# Side-chain changes in a nanobody against a DUF3572 protein

An arginine projected from a helix of the target, a DUF3572 domain-containing protein from Hyphomicrobiales, placing a positive charge beside a largely hydrophobic patch. A glutamate and a short loop with accessible backbone groups also belonged to the site. The structures and binding effects described here all came from computation, and none was measured.

Target sequence: MKDITRPTSRTAGATKSTPDAETLAVSALSFIASDPVLMPRFLAMSGIEASDIRRAAAEPGFLAGVLNFLLAHEPSLMAFCEATGSDPAQVGRAAQMLPGGDGSFDRST

Starting nanobody (VHH): EVQLQESGGGLVQAGGSLRLSCAASGRTGLIGFMGWFRQAPGKEREFVAEIIGFLNETYYADSVKGRFTISRDNAKNTVYLQMNSLKPEDTAVYYCAADLLSSGSTEYWGQGTQVTVSS

Backbone model:
């Protein structure tokens, strides 16, 4: 972490991260972590050992992975959306905008 | 960008208590881990205590277990270190640290606060 620069968008002067998407993803993480059924399932599906959660949580794609876990499990997605006043389309968009704020690559290649 | 500000350090006699505070400001929404490290003169910085915010779980170095307690004020992005039964070997500069989620190991440090325990 020698150079924590805000990546300046070449085209947009707005924030380089997506604060609403990040906020939603952190809320989703808290929702999963507080549930004794969802948390173990999330770790298992993501291949994360409980003892490795600190390192895994730092990975650039971690928060998108949290949202994708909910998107793959409709009952959990709907429960999350009800609890937070969001809707599934909002969660889907947030997942696409995360992993380092590179949502301008709509087809990532 | 996150800024961390420690407070609460000072001089205290052995057996006494101090409470350190660390307030996070700026873009704090991605903070997943906050904790305390310390560095005594001529020694390497060492881990003291940590709280994992989304799990509300705490971890301690063996040397401080039972004497120190880390806690968090969820509403204010502030963590506290209650230090009881202080010993001269606890004398150090105490640093607050925060690690961000999903950031490739981006971490922030405060400037430190001096704790001096006299015998």
């Amino acid at each position: 972490m020698k150079d924590i620069t805000r990546p300046t968008s070449r085209t947009a002067g707005a924030t380089k991260s997506t604060p609403d998407a990040e906020t939603l993803a952190v809320s989703a993480l808290s929702f999963i972590a507080s549930d004794p059924v969802l948390m173990p399932r999330f770790l298992a599906m993501s291949g994360i050992e409980a003892s490795d959660i600190r390192r895994a949580a730092a990975e650039p794609g971690f928060l998108a992975g949290v949202l994708n876990f909910l998107l793959a499990h409709e009952p959990s997605l709907m429960a999350f959306c009800e609890a937070t006043g969001s809707d599934p389309a909002q969660v889907g968009r947030a997942a696409q905008m995360l992993p380092g704020g590179d949502g301008s690559f709509d087809r990532s290649t | 960008e996150v800024q961390l500000q420690e407070s609460g350090g000072g001089l205290v006699q052995a057996g006494g208590s101090l409470r350190l505070s660390c307030a996070a400001s700026g873009r704090t929404g991605l903070i997943g881990f906050m904790g305390w490290f310390r560095q005594a003169p001529g020694k390497e910085r060492e881990f003291v205590a940590e709280i994992i915010g989304f799990l509300n779980e705490t971890y301690y170095a063996d040397s401080v277990k039972g004497r120190f307690t880390i806690s968090r004020d969820n509403a204010k992005n502030t963590v506290y270190l209650q230090m009881n039964s202080l010993k001269p070997e606890d004398t150090a500069v105490y640093y607050c640290a925060a690690d961000l989620l999903s950031s490739g190991s981006t971490e922030y440090w405060g400037q430190g606060t001096q704790v001096t325990v006299s015998s």

Numbering runs sequentially along each chain, without an antibody scheme. Residues belong to the binder unless identified as the target's.

All three binding loops took part in the starting interface. In CDR1, Arg27 formed a salt bridge with target Glu22, Leu30 rested against that same glutamate, and Phe33 lay against target Arg54 and Ala57. In CDR2, Glu50 paired with target Arg54, Phe54 met target Leu29 and Ile53, and Leu55 touched target Met39. In CDR3, Asp99 also paired with target Arg54, Leu101 covered target Leu29 and Leu63, and Ser102, Ser103 and Gly104 hydrogen-bonded to the target backbone.

Each step began from the best design so far, and its changes were kept only if the prediction improved.

## Step 1: Gly104Asn

When Gly104Asn was modeled, the complex was greatly destabilized. Gly104 had made a backbone hydrogen bond with target Ala58, whereas asparagine found no lasting partner. The binder shifted, Ser102 lost its bond to target Ala57, and Leu101 moved from target Leu29 and Leu63 to target Val26. Glycine permits close approaches and unusual backbone angles, either of which this part of CDR3 may have needed.

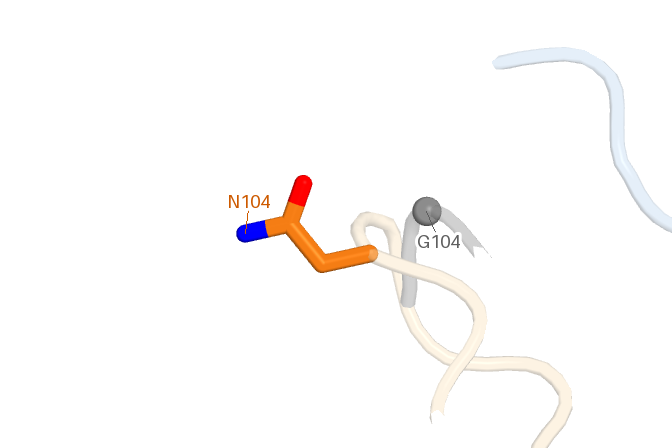
Gly104Asn, with the old binder laid onto the new pose and no target residue near enough to draw; close-ups show old side chains in gray, new ones in orange and target residues in blue. Only one of the repeated predictions is pictured each time, with dashes for its possible hydrogen bonds; the text counts only contacts that most of the models share.

## Step 2: Leu30Met and Gly104Asp

Leu30Met with Gly104Asp likely made a far poorer binder than the best design so far. Leu30 had touched target Glu22, and Gly104 had bonded to target Ala58. The variant could not be placed reliably, so its contacts were unknown. Losing glycine again was a plausible cause, although methionine may have contributed.

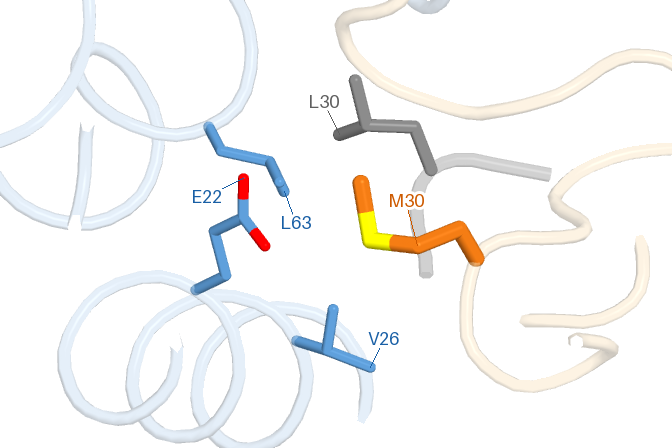
Leu30Met beside target Glu22, Val26 and Leu63.

## Step 3: Leu55Phe and Thr106Ile

The binder carrying Leu55Phe and Thr106Ile was predicted to bind much more weakly. Leu55 had rested on target Met39, while Thr106 in CDR3 had no consistent contact. No dependable arrangement emerged. A rigid ring might have crowded the target, or isoleucine might have disturbed CDR3.

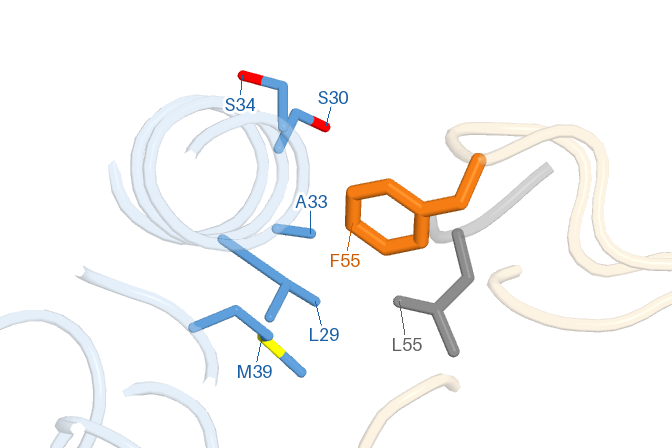
Leu55Phe, laid onto the earlier pose, near target Leu29, Ala33 and Met39.

## Step 4: Phe54Asn and Glu107Tyr

Calculations indicated that Phe54Asn with Glu107Tyr strongly disfavored complex formation. Phe54 had covered target Leu29 and Ile53, while Glu107 in CDR3 had no regular partner. The new geometry was uncertain. A small polar amide would be a poor match for those hydrocarbon side chains, but its effect was not isolated.

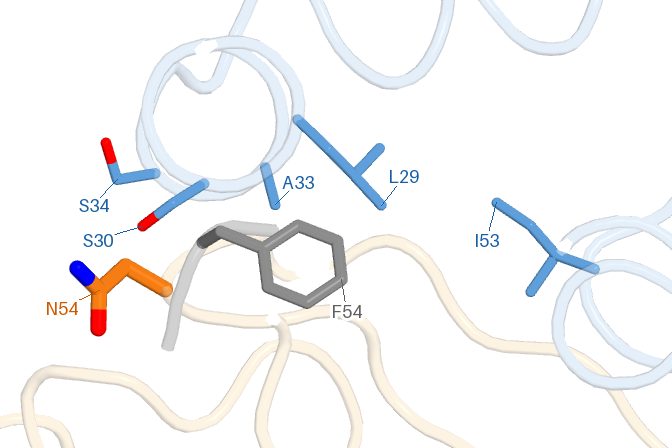
Phe54Asn near target Leu29, Ala33 and Ile53.

## Step 5: Met34Ile and Ser103Gly

Swapped into the best design so far, Met34Ile and Ser103Gly boosted predicted binding, and both were carried forward. Position 34 in CDR1 made no persistent target contact before or after, and Gly103 kept serine's backbone hydrogen bond to target Ala58. The contacts therefore did not explain the gain. Glycine may have eased the CDR3 turn, or isoleucine may have improved the nanobody's internal packing.

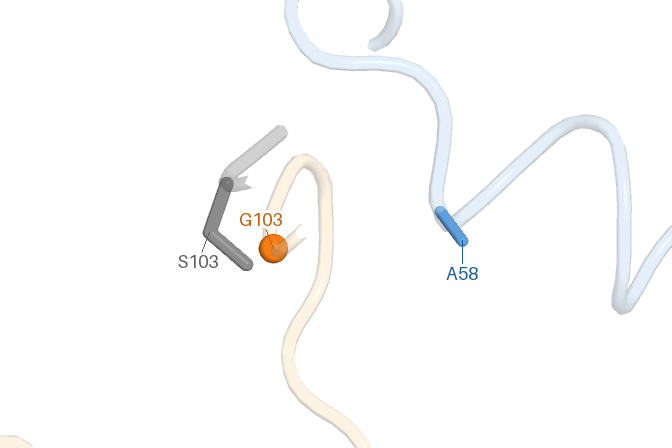
Ser103Gly beside target Ala58.

## Step 6: Phe54Trp and Gly104Ala

The affinity of the Phe54Trp and Gly104Ala variant was estimated to be far lower than that of the best design so far. Tryptophan retained the contacts with target Leu29 and Ile53 and added target Ala33 and Met39. Alanine preserved the backbone bond to target Ala58. Nothing in these contacts accounted for the loss, although Gly104 had again been replaced.

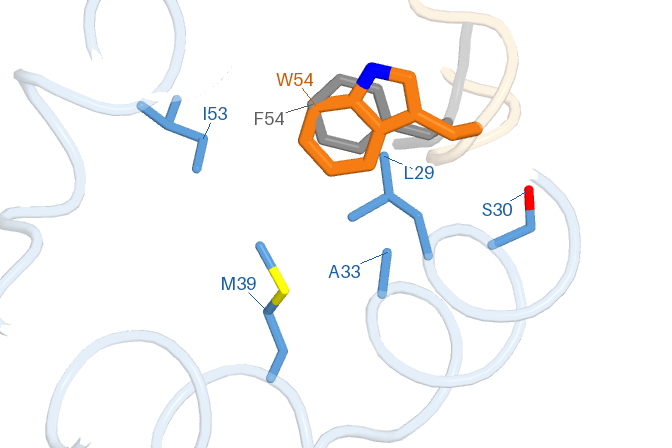
Phe54Trp among target Leu29, Ala33, Met39 and Ile53.

## Step 7: Phe54His and Gly103Asp

With Phe54His and Gly103Asp, the modeled complex was severely destabilized. The binder's position was unresolved. Histidine offered a more polar ring where phenylalanine had met target Leu29 and Ile53, and aspartate introduced charge where glycine had bonded to target Ala58. Either could have been costly to bury.

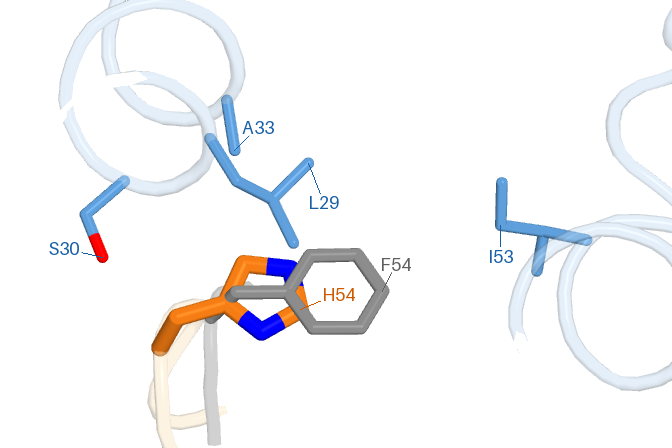
Phe54His, laid onto the earlier pose, near target Leu29, Ala33 and Ile53.

## Step 8: Phe54Trp

Phe54Trp alone gave a binder likely on par with the best design so far, and was not kept. The binder shifted, and the larger ring reached target Ala33 and Met39 as well as target Leu29 and Ile53. Touching more surface thus brought no clear benefit. The comparison also pointed to Gly104Ala as the liability in step 6, suggesting that even a methyl group was unwelcome there.

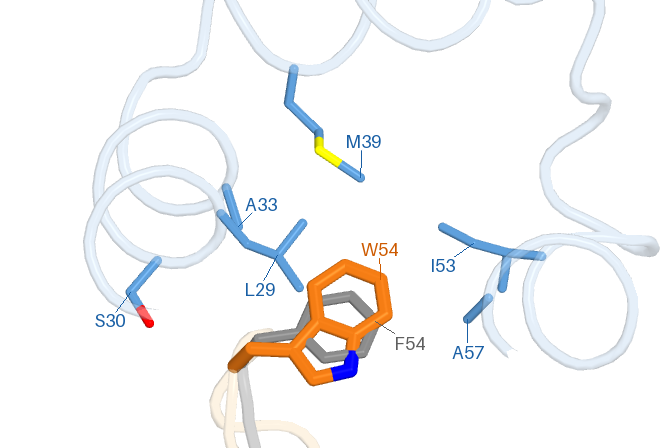
Phe54Trp with target Leu29, Ala33, Met39, Ile53 and Ala57.

## Step 9: Phe54Leu and Gly103Ile

On evaluation, the Phe54Leu and Gly103Ile variant was expected to bind far more weakly. Neither the packing against target Leu29 and Ile53 nor the bond to target Ala58 could be confirmed in the uncertain model. Leucine preserved hydrophobicity but lacked a flat ring, while branched isoleucine would restrict the CDR3 backbone. Their effects could not be separated.

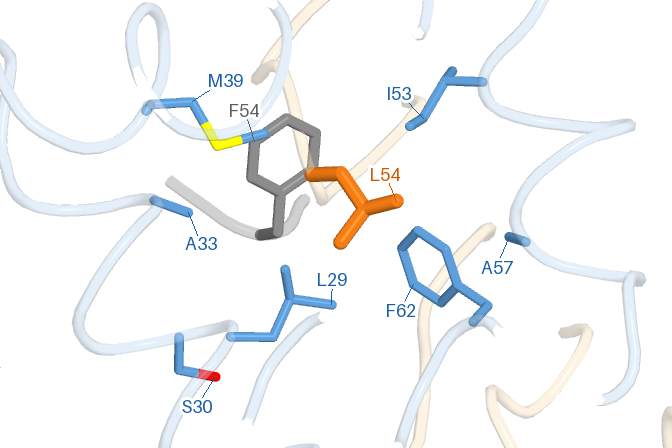
Phe54Leu near target Leu29, Met39, Ile53 and Phe62.

## Step 10: Gly29Phe and Gly53Val

In the calculations, Gly29Phe with Gly53Val favored complex formation, and both changes were retained. Gly29 in CDR1 had only grazed target Val26, whereas phenylalanine lay against target Glu22 and Thr23. Position 53 in CDR2 had no sustained target contact in either form. The binder shifted, and Leu55 regained the contact with target Met39 seen at the start. Covering more of the helix was a plausible benefit, but valine could also have helped by shaping CDR2.

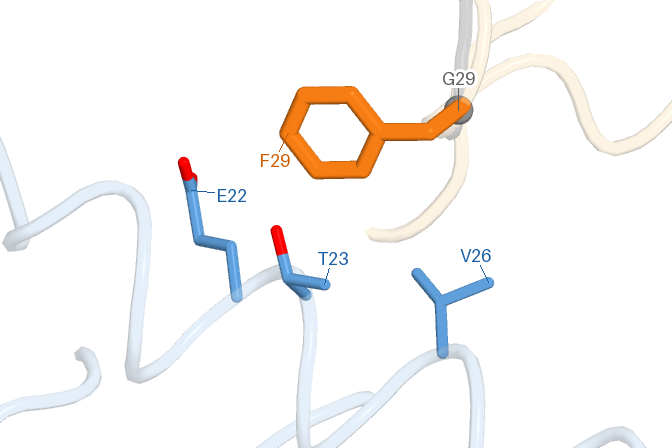
Gly29Phe, with the old binder laid onto the new pose, beside target Glu22, Thr23 and Val26.

## Step 11: Glu50Gly

Introduced into the best design so far, Glu50Gly strengthened predicted binding and was carried forward. It removed a salt bridge to target Arg54, and glycine made no replacement contact. However, the binder moved: Ile52 settled against target Ile53 and Arg54, and Leu55 reached target Ile53, while Phe33 left target Ala57.

A salt bridge must repay the cost of stripping water from its charges. With Asp99 already pairing with the target arginine, closer hydrophobic packing may have been worth more than a second carboxylate.

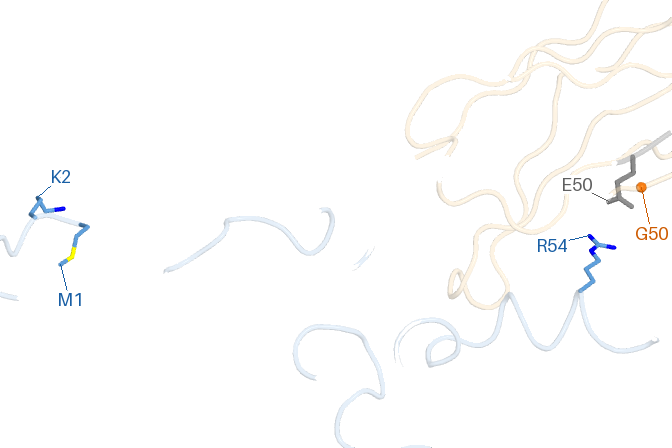
Glu50Gly with target Met1, Lys2 and Arg54.

## Step 12: Leu101Met and Ser102Trp

Estimated affinity for the Leu101Met and Ser102Trp variant fell far below that of the best design so far. Leu101 had contacted target Leu29, Phe62 and Leu63. Ser102 had bonded through its backbone to target Ala57 and through its hydroxyl to the backbone of target Glu59, Pro60, Phe62 and Leu63. No trustworthy complex emerged. Tryptophan probably could not reproduce that compact network, though methionine's share was unknown.

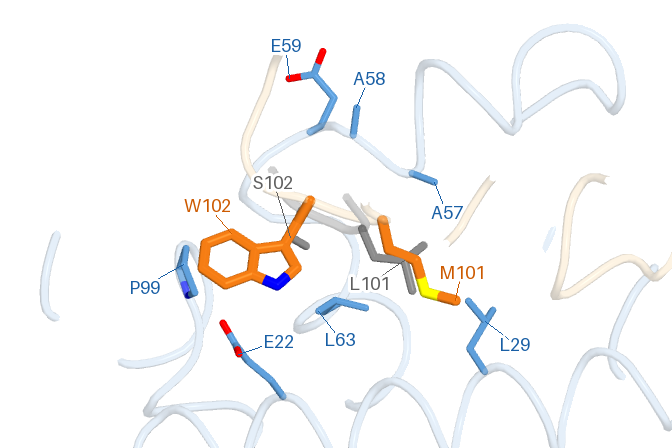
Ser102Trp and Leu101Met near target Leu29, Ala57, Glu59 and Leu63.

## Step 13: Phe54Val and Leu101Trp

When Phe54Val and Leu101Trp were modeled, the complex became much less stable. By this stage Phe54 touched target Leu29, Met39, Ile53 and Ala57, sharing the first of these with Leu101. The variant's placement was doubtful. Shrinking one side chain and enlarging the other may have spoiled their joint fit, even though both stayed hydrophobic.

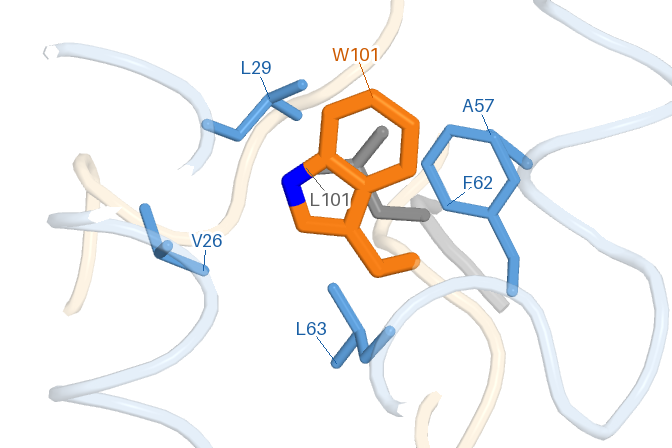
Leu101Trp among target Val26, Leu29, Phe62 and Leu63.

## Step 14: Leu55Arg and Leu101Asn

Leu55Arg with Leu101Asn likely produced a much poorer binder. Leu55 had covered target Met39 and Ile53, and Leu101 had covered target Leu29, Phe62 and Leu63. New contacts could not be assigned, but these nonpolar target side chains would offer little to either a charge or an amide.

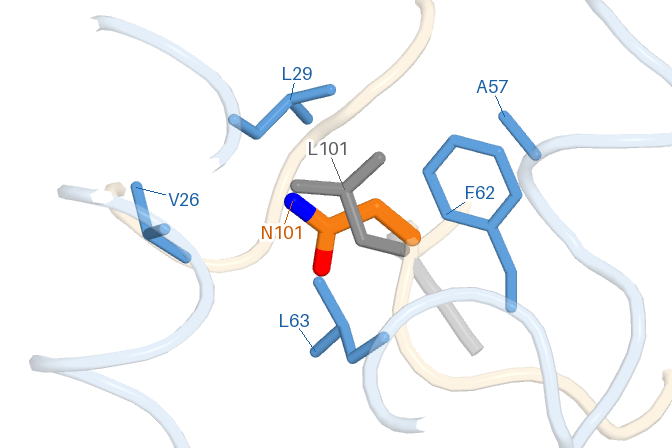
Leu101Asn, laid onto the earlier pose, near target Leu29, Phe62 and Leu63.

## Step 15: Ser102Met

Evaluated alone, Ser102Met was predicted to weaken binding. Methionine kept the backbone bond to target Ala57 and the packing against target Pro60 and Leu63, and also reached target Glu22 and Pro99. However, the hydroxyl's bonds to the target backbone disappeared, and Ile52 lost touch with target Ile53. The added packing apparently did not compensate for a small, well-placed polar group.

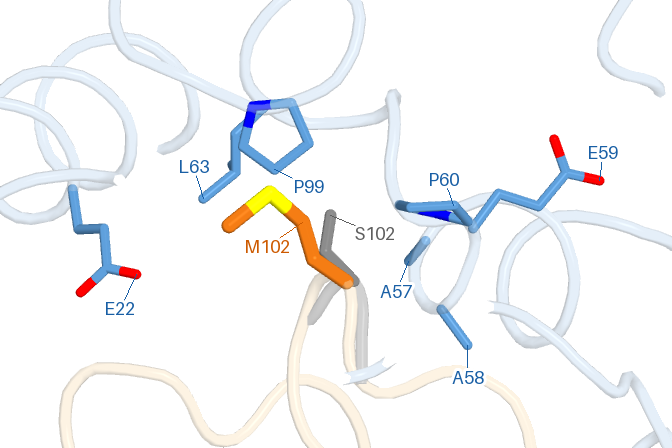
Ser102Met, with the old binder laid onto the new pose, near target Glu22, Pro60, Leu63 and Pro99.

## Step 16: Leu30Ala and Ser102Ile

Calculations suggested that Leu30Ala with Ser102Ile heavily disfavored the complex. No reliable geometry was obtained. Alanine shortened the side chain that had met target Glu22, and isoleucine removed the hydroxyl that had engaged the target loop. The result agreed with a preference for Ser102 without isolating it.

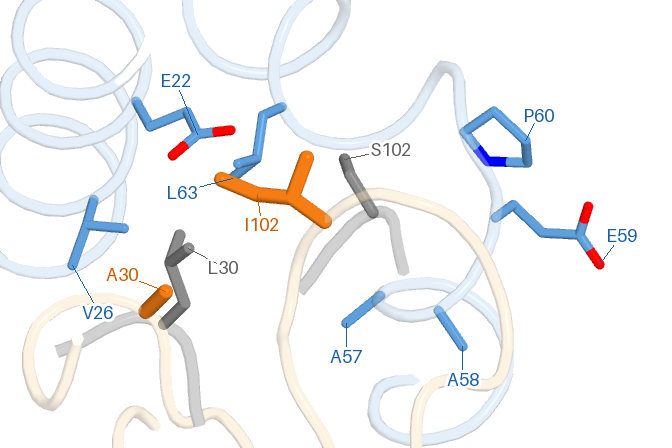
Ser102Ile and Leu30Ala near target Glu22, Val26, Pro60 and Leu63.

## Step 17: Phe29Val and Phe54Tyr

Placed in the best design so far, Phe29Val and Phe54Tyr sharply impaired computed binding. Phe29 by then lay against target Glu22 and Val26, but valine reached only the latter. Tyrosine kept target Leu29, Ile53 and Ala57 while losing target Met39, and both Ile52 and Leu55 lost target Ile53. Thinner packing across both loops probably mattered, although neither change could be singled out.

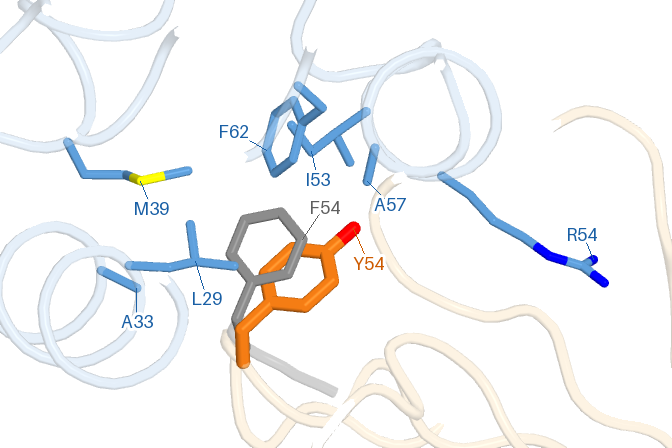
Phe54Tyr among target Leu29, Met39, Ile53 and Ala57.

## Step 18: Phe29Tyr and Phe33Leu

The Phe29Tyr and Phe33Leu variant had a much lower estimated affinity than the best design so far. Phe29 had covered target Glu22 and Val26, and Phe33 had lain against target Arg54. The new interface was undetermined. An aromatic face can interact favorably with arginine in a way leucine cannot, but burying tyrosine's hydroxyl might also have carried a cost.

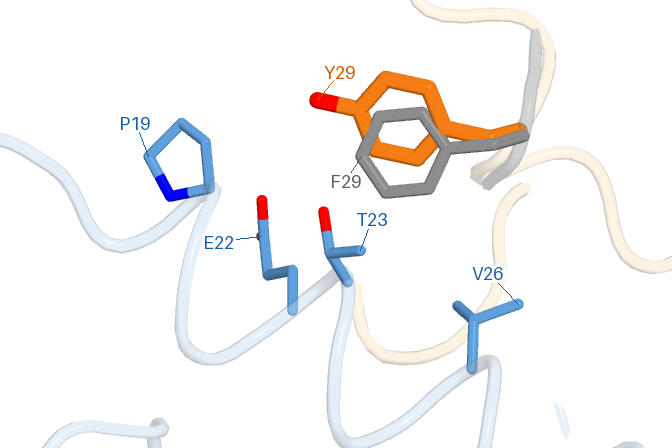
Phe29Tyr, laid onto the earlier pose, near target Pro19, Glu22, Thr23 and Val26.

## Step 19: Leu55Ile and Ser102Arg

Leu55Ile and Ser102Arg greatly destabilized the modeled complex. Isoleucine kept target Met39 but lost target Ile53. Arginine formed a salt bridge with target Glu22 in place of all of serine's contacts, while Leu101 gained target Ala57. The new charge pair seemingly could not offset the lost hydrogen bonds and packing.

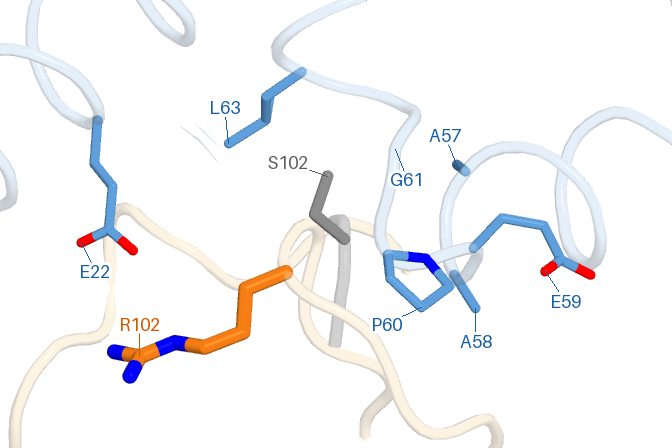
Ser102Arg near target Glu22, Ala57, Pro60 and Leu63.

## The resulting design

The best design overall came from step 11 and carried Gly29Phe, Met34Ile, Glu50Gly, Gly53Val and Ser103Gly. It was predicted to bind far better than the starting nanobody, and its interface was modeled with confidence.

Final sequence: EVQLQESGGGLVQAGGSLRLSCAASGRTFLIGFIGWFRQAPGKEREFVAGIIVFLNETYYADSVKGRFTISRDNAKNTVYLQMNSLKPEDTAVYYCAADLLSGGSTEYWGQGTQVTVSS

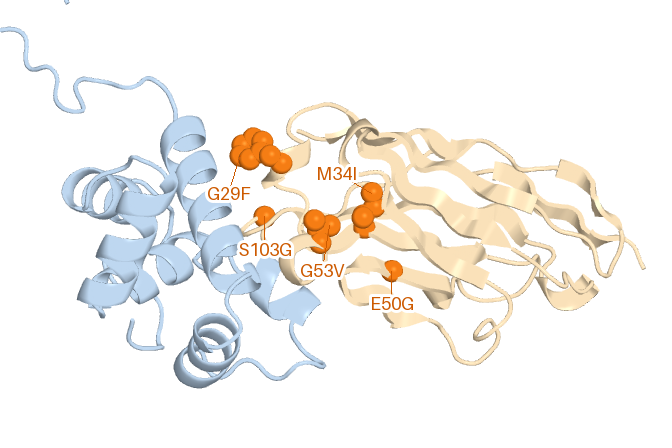
The whole final complex, with the target in pale blue, the binder in pale orange and side chains that differ from the start as orange spheres.

## What this target wants from a binder

Along the target backbone from Ala57 to Leu63, the predictions favored small CDR3 residues: serine at 102 for its hydrogen bonds, and glycines at 103 and 104 against target Ala58. Single changes supported Ser102 and Gly104, whereas Gly103 was tested only in pairs.

On the hydrophobic patch, they favored Phe54, Leu55 and Leu101, assisted by Ile52. Tryptophan was tolerated at 54 without benefit. Around target Glu22 and Val26, the preferred design combined the charge of Arg27 with packing by Phe29 and Leu30. At target Arg54, it used the ring of Phe33 and the carboxylate of Asp99, with glycine preferred over a second acid at 50.

The predictions argued most directly against adding a side chain at 104 or trading the Ser102 hydroxyl for bulk. They also disfavored variants with smaller, more polar or reshaped side chains at the hydrophobic contacts, although that evidence came from paired changes and was less certain for any one position.